Mutating a nanobody against an HPF/RaiA family protein

The target is an HPF/RaiA family ribosome-associated protein from a Planctomycetota bacterium.

Target sequence: MQIQINSPQIQLPDALREFIERNTTEHLGHHAGMLTRIEVHLSDTNANKGGVDKRCLMEARPRGMDPLVAEHEATEFKEAFKGALDKLQRVLEKRFGKLSARERGLTE

Starting nanobody, numbered sequentially along the chain: QVQLVESGGGLVQAGGSLRLSCAASGSIGKMILAGWYRQAPGKQREVVATSTSAGDTDYADSVKGRFTISRDNDKNTVDLQMNNLKPEDTADYYCRAYFLFGDEPLKEYWGQGTQVTVSS

Folding the sequences together gives this model.
Amino acid sequence: MQIQINSPQIQLPDALREFIERNTTEHLGHHAGMLTRIEVHLSDTNANKGGVDKRCLMEARPRGMDPLVAEHEATEFKEAFKGALDKLQRVLEKRFGKLSARERGLTE
Amino acid sequence: QVQLVESGGGLVQAGGSLRLSCAASGSIGKMILAGWYRQAPGKQREVVATSTSAGDTDYADSVKGRFTISRDNDKNTVDLQMNNLKPEDTADYYCRAYFLFGDEPLKEYWGQGTQVTVSS
Repeated sequence: MQIQINSPQIQLPDALREFIERNTTEHLGHHAGMLTRIEVHLSDTNANKGGVDKRCLMEARPRGMDPLVAEHEATEFKEAFKGALDKLQRVLEKRFGKLSARERGLTE
Repeated sequence: QVQLVESGGGLVQAGGSLRLSCAASGSIGKMILAGWYRQAPGKQREVVATSTSAGDTDYADSVKGRFTISRDNDKNTVDLQMNNLKPEDTADYYCRAYFLFGDEPLKEYWGQGTQVTVSS
């Protein structure tokens, strides 16, 4: 499963990058056969200090379907990512939980 | 090439209601995530409400129970019903959306804004 992390205005620490990659794989990896990639976009919506100003947009790109997305804002990037991941996991389960598991399994 | 146009702003007394509408025009991909943001004078822009094409909605705590976001995928519109307005809701309100064009990364678009003034 390809994971792309985009943070154009942010120096992303290696520890946070590893956390994002590990947790995305752990929580969404069982959908890997249905997806061409996962995109993680981190941004700072208020360049000034204070308040909720970190945003994470997660985008799952299913093969042959429109992207499924989740977005969360928080005071820290780790929290913004965890919120977006939780939402995206629920979105993927809703969309793929309606598909026959037998049909996916038969195509392997 | 996508243009977002807001309407419905204006002056209203506290306790009143307004409905903001945002319409997308031009050559259009699919509107995947859409929402409303606001910016009061001298303050940072903040999220008010968002809605995804999968039917998920999210609201700022300060507007829960008073504001309702809705979208129409056939018309590519996203509306914000604002009830029980307070002077603290005075701001410029901006429509924002992510659009999908083929297999390109999602592209973010903003409207020009519509002003809401709530008088006491």

Nothing here is measured at the bench; all structures and effects on binding are computed predictions.

The first mutant combines D56S, R96L and L106P. In the starting nanobody, our initial reference, Asp56 in CDR2 grazes target Val91 and Lys94. In CDR3, Arg96 forms a salt bridge with target Glu71 while close to target Arg55, and Leu106 rests on target Glu59. Predicted binding is greatly reduced. No reliable pose emerges, so the lost salt bridge and a loop constrained by proline are only possible causes.

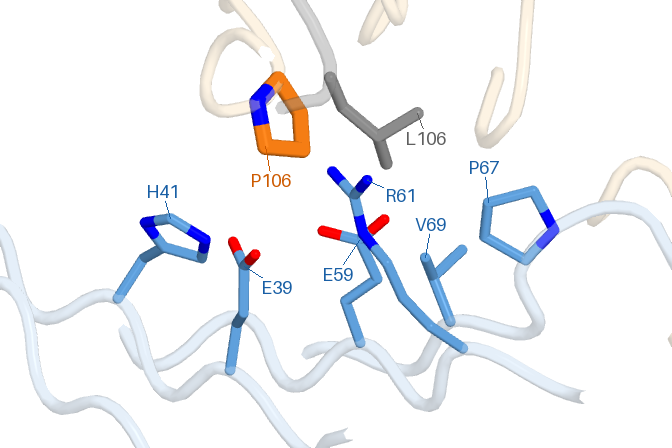
L106P near target Glu59, Arg61 and Val69, with the old side chain gray, the new one orange and target residues blue. Throughout, dashed lines are the polar contacts of just the one model drawn; the text goes by what most predictions agree on, which may be fewer bonds.

I32L alters a CDR1 isoleucine that lies against target Val69. The mutation is predicted to strengthen binding, and this mutant becomes the reference. Leu32 keeps that contact and also reaches target Pro67, while binder Tyr98 engages target Glu71 and binder Leu106 meets target Val69. Leucine's different branching probably fits this nonpolar patch better.

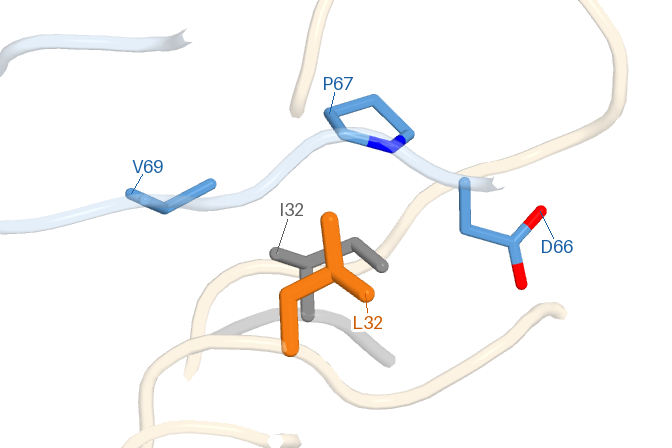
I32L with target Asp66, Pro67 and Val69.

K30Y and E108D change salt-bridging residues: binder Lys30 pairs with target Asp66, and binder Glu108 with target Arg55. The mutant is far inferior by the score. Its placement is uncertain, but tyrosine lacks lysine's charge and aspartate has a shorter reach than glutamate, so either pairing could suffer.

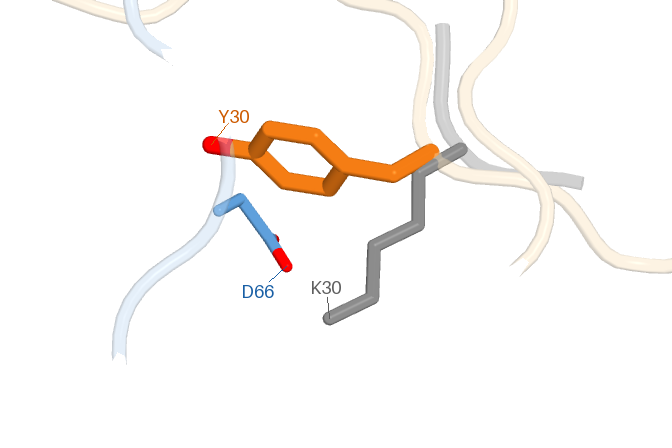
K30Y beside target Asp66, with the mutant overlaid on the earlier design's pose.

Y98I replaces a CDR3 tyrosine that hydrogen bonds to target Arg55 and Glu71 and leans on target Leu57 and Glu71. Predicted binding is essentially unchanged, and the reference stays. Ile98 only brushes Leu57 and Glu71, and binder Leu106 leaves target Val69, but framework Tyr37 gains a hydrogen bond to target Glu73. The bonds made by Tyr98 seem dispensable, or are offset by the new one.

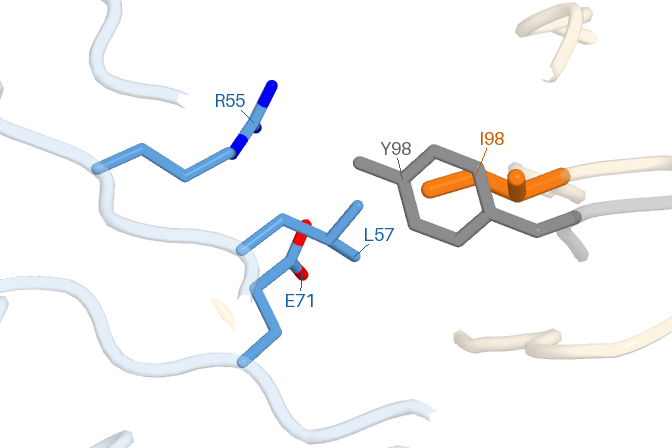
Y98I with target Arg55, Leu57 and Glu71.

L106W enlarges the binder leucine that sits on target Glu59 and Val69. Predicted affinity is much lower. The tryptophan contacts target His41 and Leu57 and hydrogen bonds to Glu59, but it gives up Val69, and binder Leu32 loses target Pro67. The bulky ring may shift the neighbouring loops, costing more than its new contacts provide.

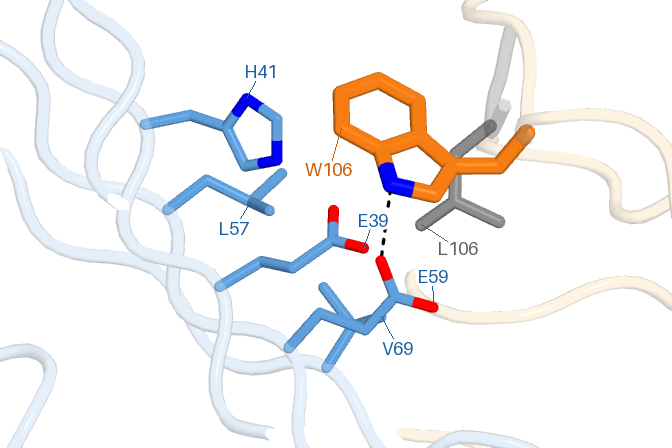
L106W among target His41, Leu57, Glu59 and Val69.

Y98D puts an acid in place of the binder tyrosine that touches target Arg55, Leu57 and Glu71. It is predicted to weaken binding severely, and no dependable pose results. Since isoleucine is tolerated here, losing the ring is an unlikely explanation. More probably, a carboxylate is unwelcome between nonpolar Leu57 and negative Glu71.

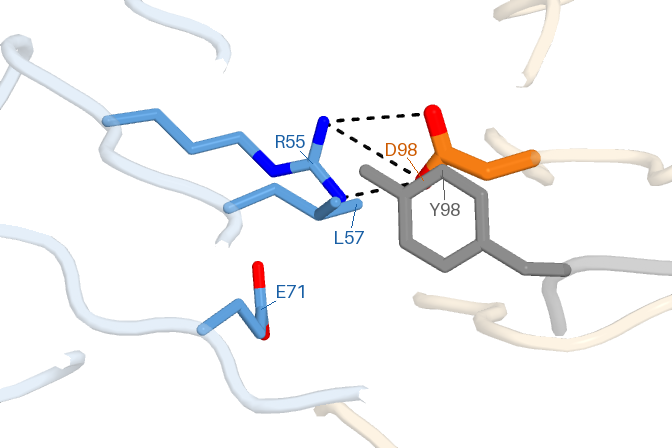
Y98D with target Arg55, Leu57 and Glu71.

D56S comes with L100E. In the current reference, binder Asp56 forms salt bridges with target Arg90 and Lys94 and contacts target Val91, while binder Leu100 covers target Pro67. Predicted binding is sharply reduced. The complex cannot be modelled with confidence; removing an acid from a basic helix and adding one at a nonpolar contact could each contribute.

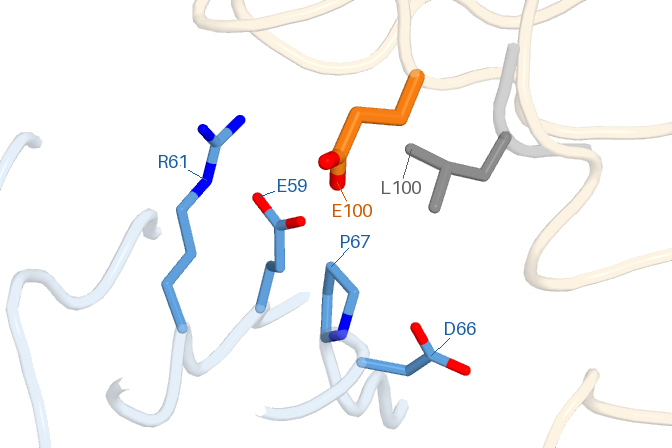
L100E near target Glu59, Arg61, Asp66 and Pro67.

D56L and D58N neutralize the CDR2 acids facing the target helix, where Asp56 pairs with target Arg90 and Lys94, and Asp58 with target Lys87. Together they are predicted to diminish binding greatly. Leu56 still touches target Val91, but Asn58 has no lasting partner, and contacts shift in the other loops. The lost salt bridges are the likely cost, though neither mutation can be singled out.

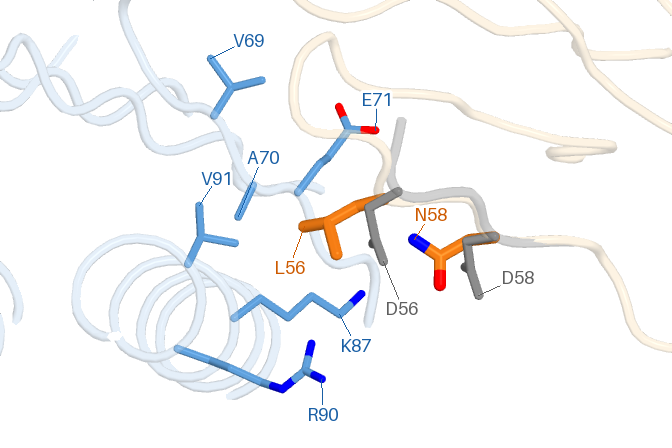
D56L and D58N near target Lys87, Arg90 and Val91, with the old binder overlaid on the new pose.

Now consider L33D, R96H and L100Y. Binder Leu33 lies over target Val69 and Glu71, binder Arg96 pairs with that same glutamate, and binder Leu100 meets target Pro67. By the score, this mutant is far inferior. It has no trustworthy pose, but placing an acid near Glu71 while removing its positive partner plausibly creates repulsion.

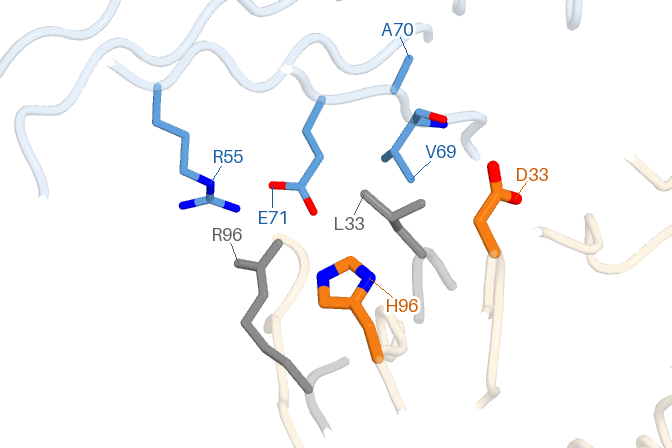
L33D and R96H with target Arg55, Val69 and Glu71.

K30S, L32A and L100T shorten the binder side chains that contact target Asp66, Pro67 and Val69. Predicted affinity is lower. Ser30 only skims Asp66, without a salt bridge, and Ala32 hardly reaches Val69, although Thr100 stays on Pro67. A new backbone hydrogen bond from binder Gly102 to target Arg61 apparently cannot repay the lost charge and packing.

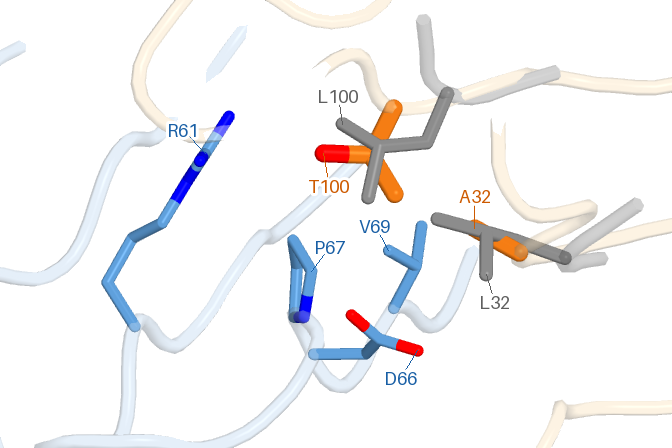
L100T and L32A with target Arg61, Asp66, Pro67 and Val69.

E108N exchanges the binder glutamate paired with target Arg55 for a shorter, neutral amide. The mutation is predicted to weaken binding. Asn108 makes no persistent contact, while gains appear elsewhere, including a salt bridge from binder Asp58 to target Arg90. Because this mutation stands alone, it suggests that the pairing with Arg55 is valuable in itself.

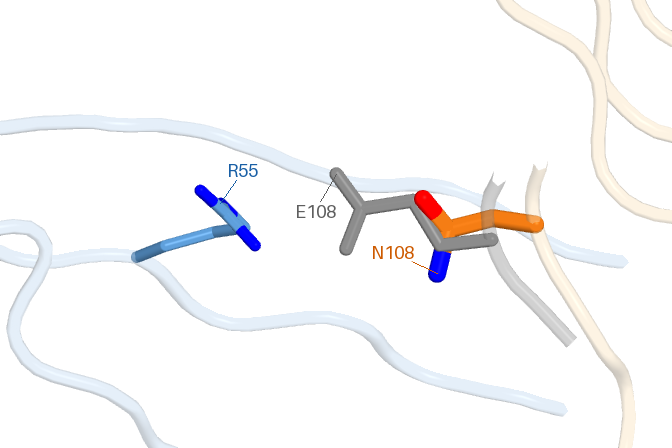
E108N beside target Arg55.

L33S and S53F alter binder Leu33, which rests on target Val69 and Glu71, and binder Ser53, which grazes target Pro67. Predicted binding is much reduced. Ser33 hydrogen bonds to Glu71, Phe53 scarcely meets target Asp66, and binder Tyr98 loses its hold on Glu71. A hydrogen bond may be a poor trade for packing at position 33, or the ring at 53 may fit badly.

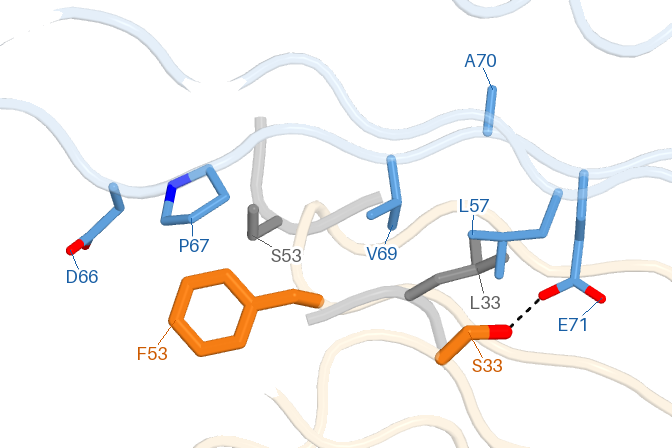
L33S and S53F with target Asp66, Pro67, Val69 and Glu71.

L32D, D56E and L106I span all three CDRs. Leu32 contacts target Pro67 and Val69, Asp56 pairs with target Arg90 and Lys94, and Leu106 contacts target Glu59 and Val69. The combination is predicted to diminish binding heavily and yields no convincing pose. A charge on the nonpolar patch under position 32 is a reasonable suspect, but the effects cannot be separated.

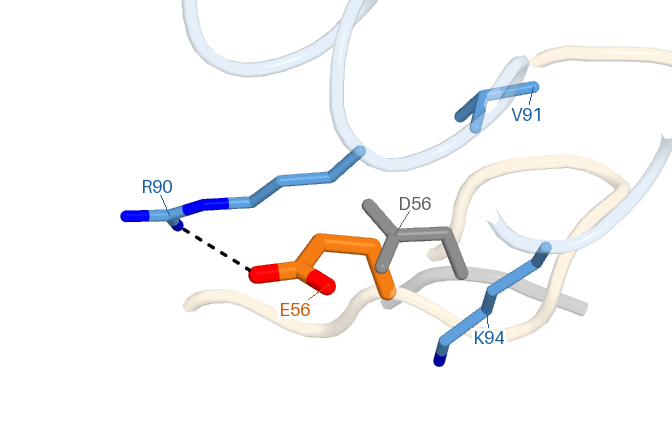
D56E with target Arg90, Val91 and Lys94.

D56E is next paired with Y98L. Binder Asp56 engages target Arg90, Val91 and Lys94, and binder Tyr98 engages target Arg55, Leu57 and Glu71. Predicted affinity is higher, so both mutations join I32L in the reference. Glu56 retains the Arg90 salt bridge and Val91 contact, and Leu98 sits on Leu57. Binder Tyr37 picks up target Glu73 and binder Ala54 reaches Val91, though binder Leu106 leaves target Val69. The longer acid may suit the helix, or leucine may suit Leu57; the credit belongs to the pair.

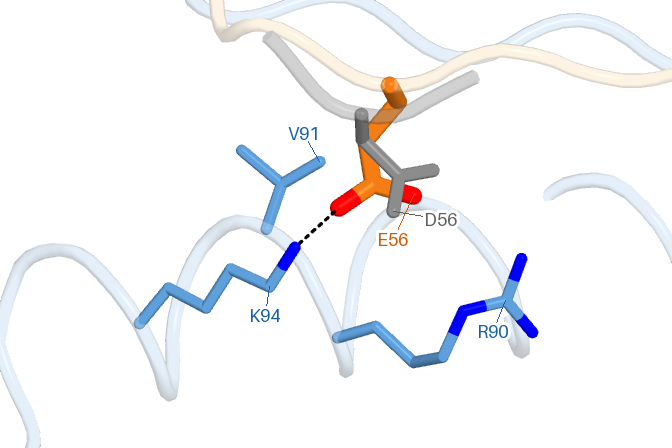
D56E with target Arg90, Val91 and Lys94.

E56P and E108Y replace the binder glutamates that pair with target Arg90 and Arg55, respectively. The result is far inferior by the score. Pro56 lies against Arg90, and Tyr108 contacts target Leu57 and hydrogen bonds to target Glu71. These neutral contacts seem poor substitutes for salt bridges, and proline may also strain CDR2.

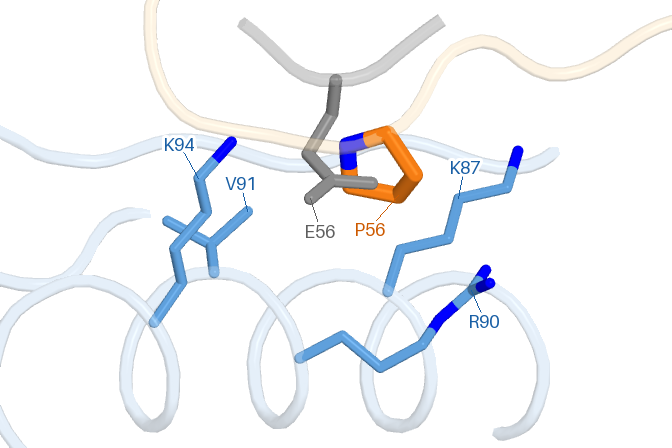
E56P near target Lys87, Arg90, Val91 and Lys94.

In L32P, D58Y and R96K, the old binder residues are Leu32 on target Pro67 and Val69, Asp58 paired with target Lys87, and Arg96 paired with target Glu71. Predicted affinity is far lower. Lys96 preserves its salt bridge, but Tyr58 merely leans on Lys87, and Pro32 loses Pro67. Those losses offer the readiest explanation, without clearing R96K.

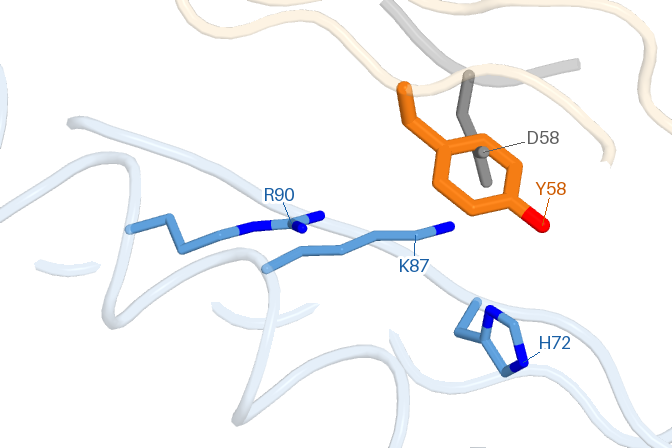
D58Y with target His72, Lys87 and Arg90.

L106E introduces a charge where the binder leucine rests on target Glu59. This is predicted to weaken binding greatly. Glu106 forms a salt bridge with target Arg61 but also lies close to the negative Glu59. Repulsion and lost nonpolar packing probably outweigh the new attraction.

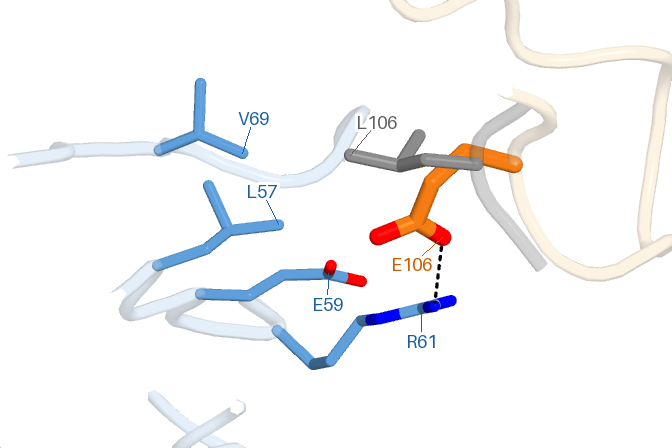
L106E among target Leu57, Glu59, Arg61 and Val69.

L33F, T52A and F99L come together. Binder Leu33 contacts target Val69 and Glu71, binder Thr52 also contacts Val69, and binder Phe99 has no consistent target partner. The set is predicted to boost binding and enters the reference. Phe33 lies on Glu71, Ala52 lightly touches target Val69 and Ala70, and Leu99 remains without a partner. Binder Ser53 now meets target Leu68 and forms a backbone-to-backbone hydrogen bond with Val69, while framework Val47 replaces Tyr37 against target Glu73. A smaller residue at 52 may let CDR2 approach the target strand, though no mutant tests this alone.

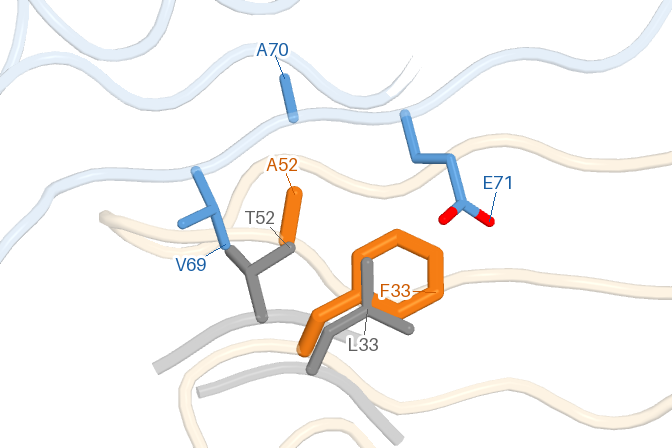
L33F and T52A with target Val69, Ala70 and Glu71.

This reference is the best design overall, carrying I32L, L33F, T52A, D56E, Y98L and F99L. It is far superior to the start by the score, and its interface is predicted with confidence.

Final sequence: QVQLVESGGGLVQAGGSLRLSCAASGSIGKMLFAGWYRQAPGKQREVVATSASAGETDYADSVKGRFTISRDNDKNTVDLQMNNLKPEDTADYYCRALLLFGDEPLKEYWGQGTQVTVSS

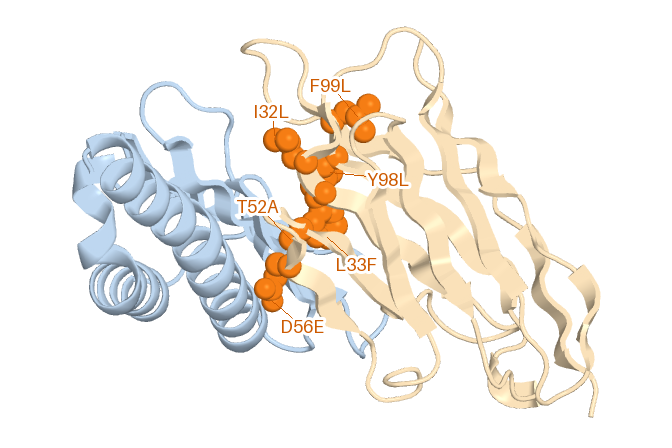
The whole final complex, with the target pale blue, the binder pale orange and side chains that differ from the start as orange spheres.

Against this target, the predictions favor nonpolar packing over the strands and adjoining loop, supported by matched charges. The favored binder places Leu32 on target Pro67 and Val69, Phe33 on target Glu71, Leu98 on target Leu57, Leu100 on target Pro67 and Leu106 on target Glu59. A small residue at binder position 52 accompanies backbone pairing between Ser53 and the target strand.

They also favor acids at binder positions 56 and 58 facing target Lys87, Arg90 and Lys94, with Lys30 opposite target Asp66, Arg96 opposite target Glu71 and Glu108 opposite target Arg55. Of these pairings, only the last is tested by a lone mutation.

The clearest things to avoid, by these predictions, are an acid at binder position 98 or 106, tryptophan at 106, and loss of the charge at 108. Combined mutants also caution against small or acidic residues at 32 and 33, neutralizing the CDR2 acids, and putting proline at contact positions.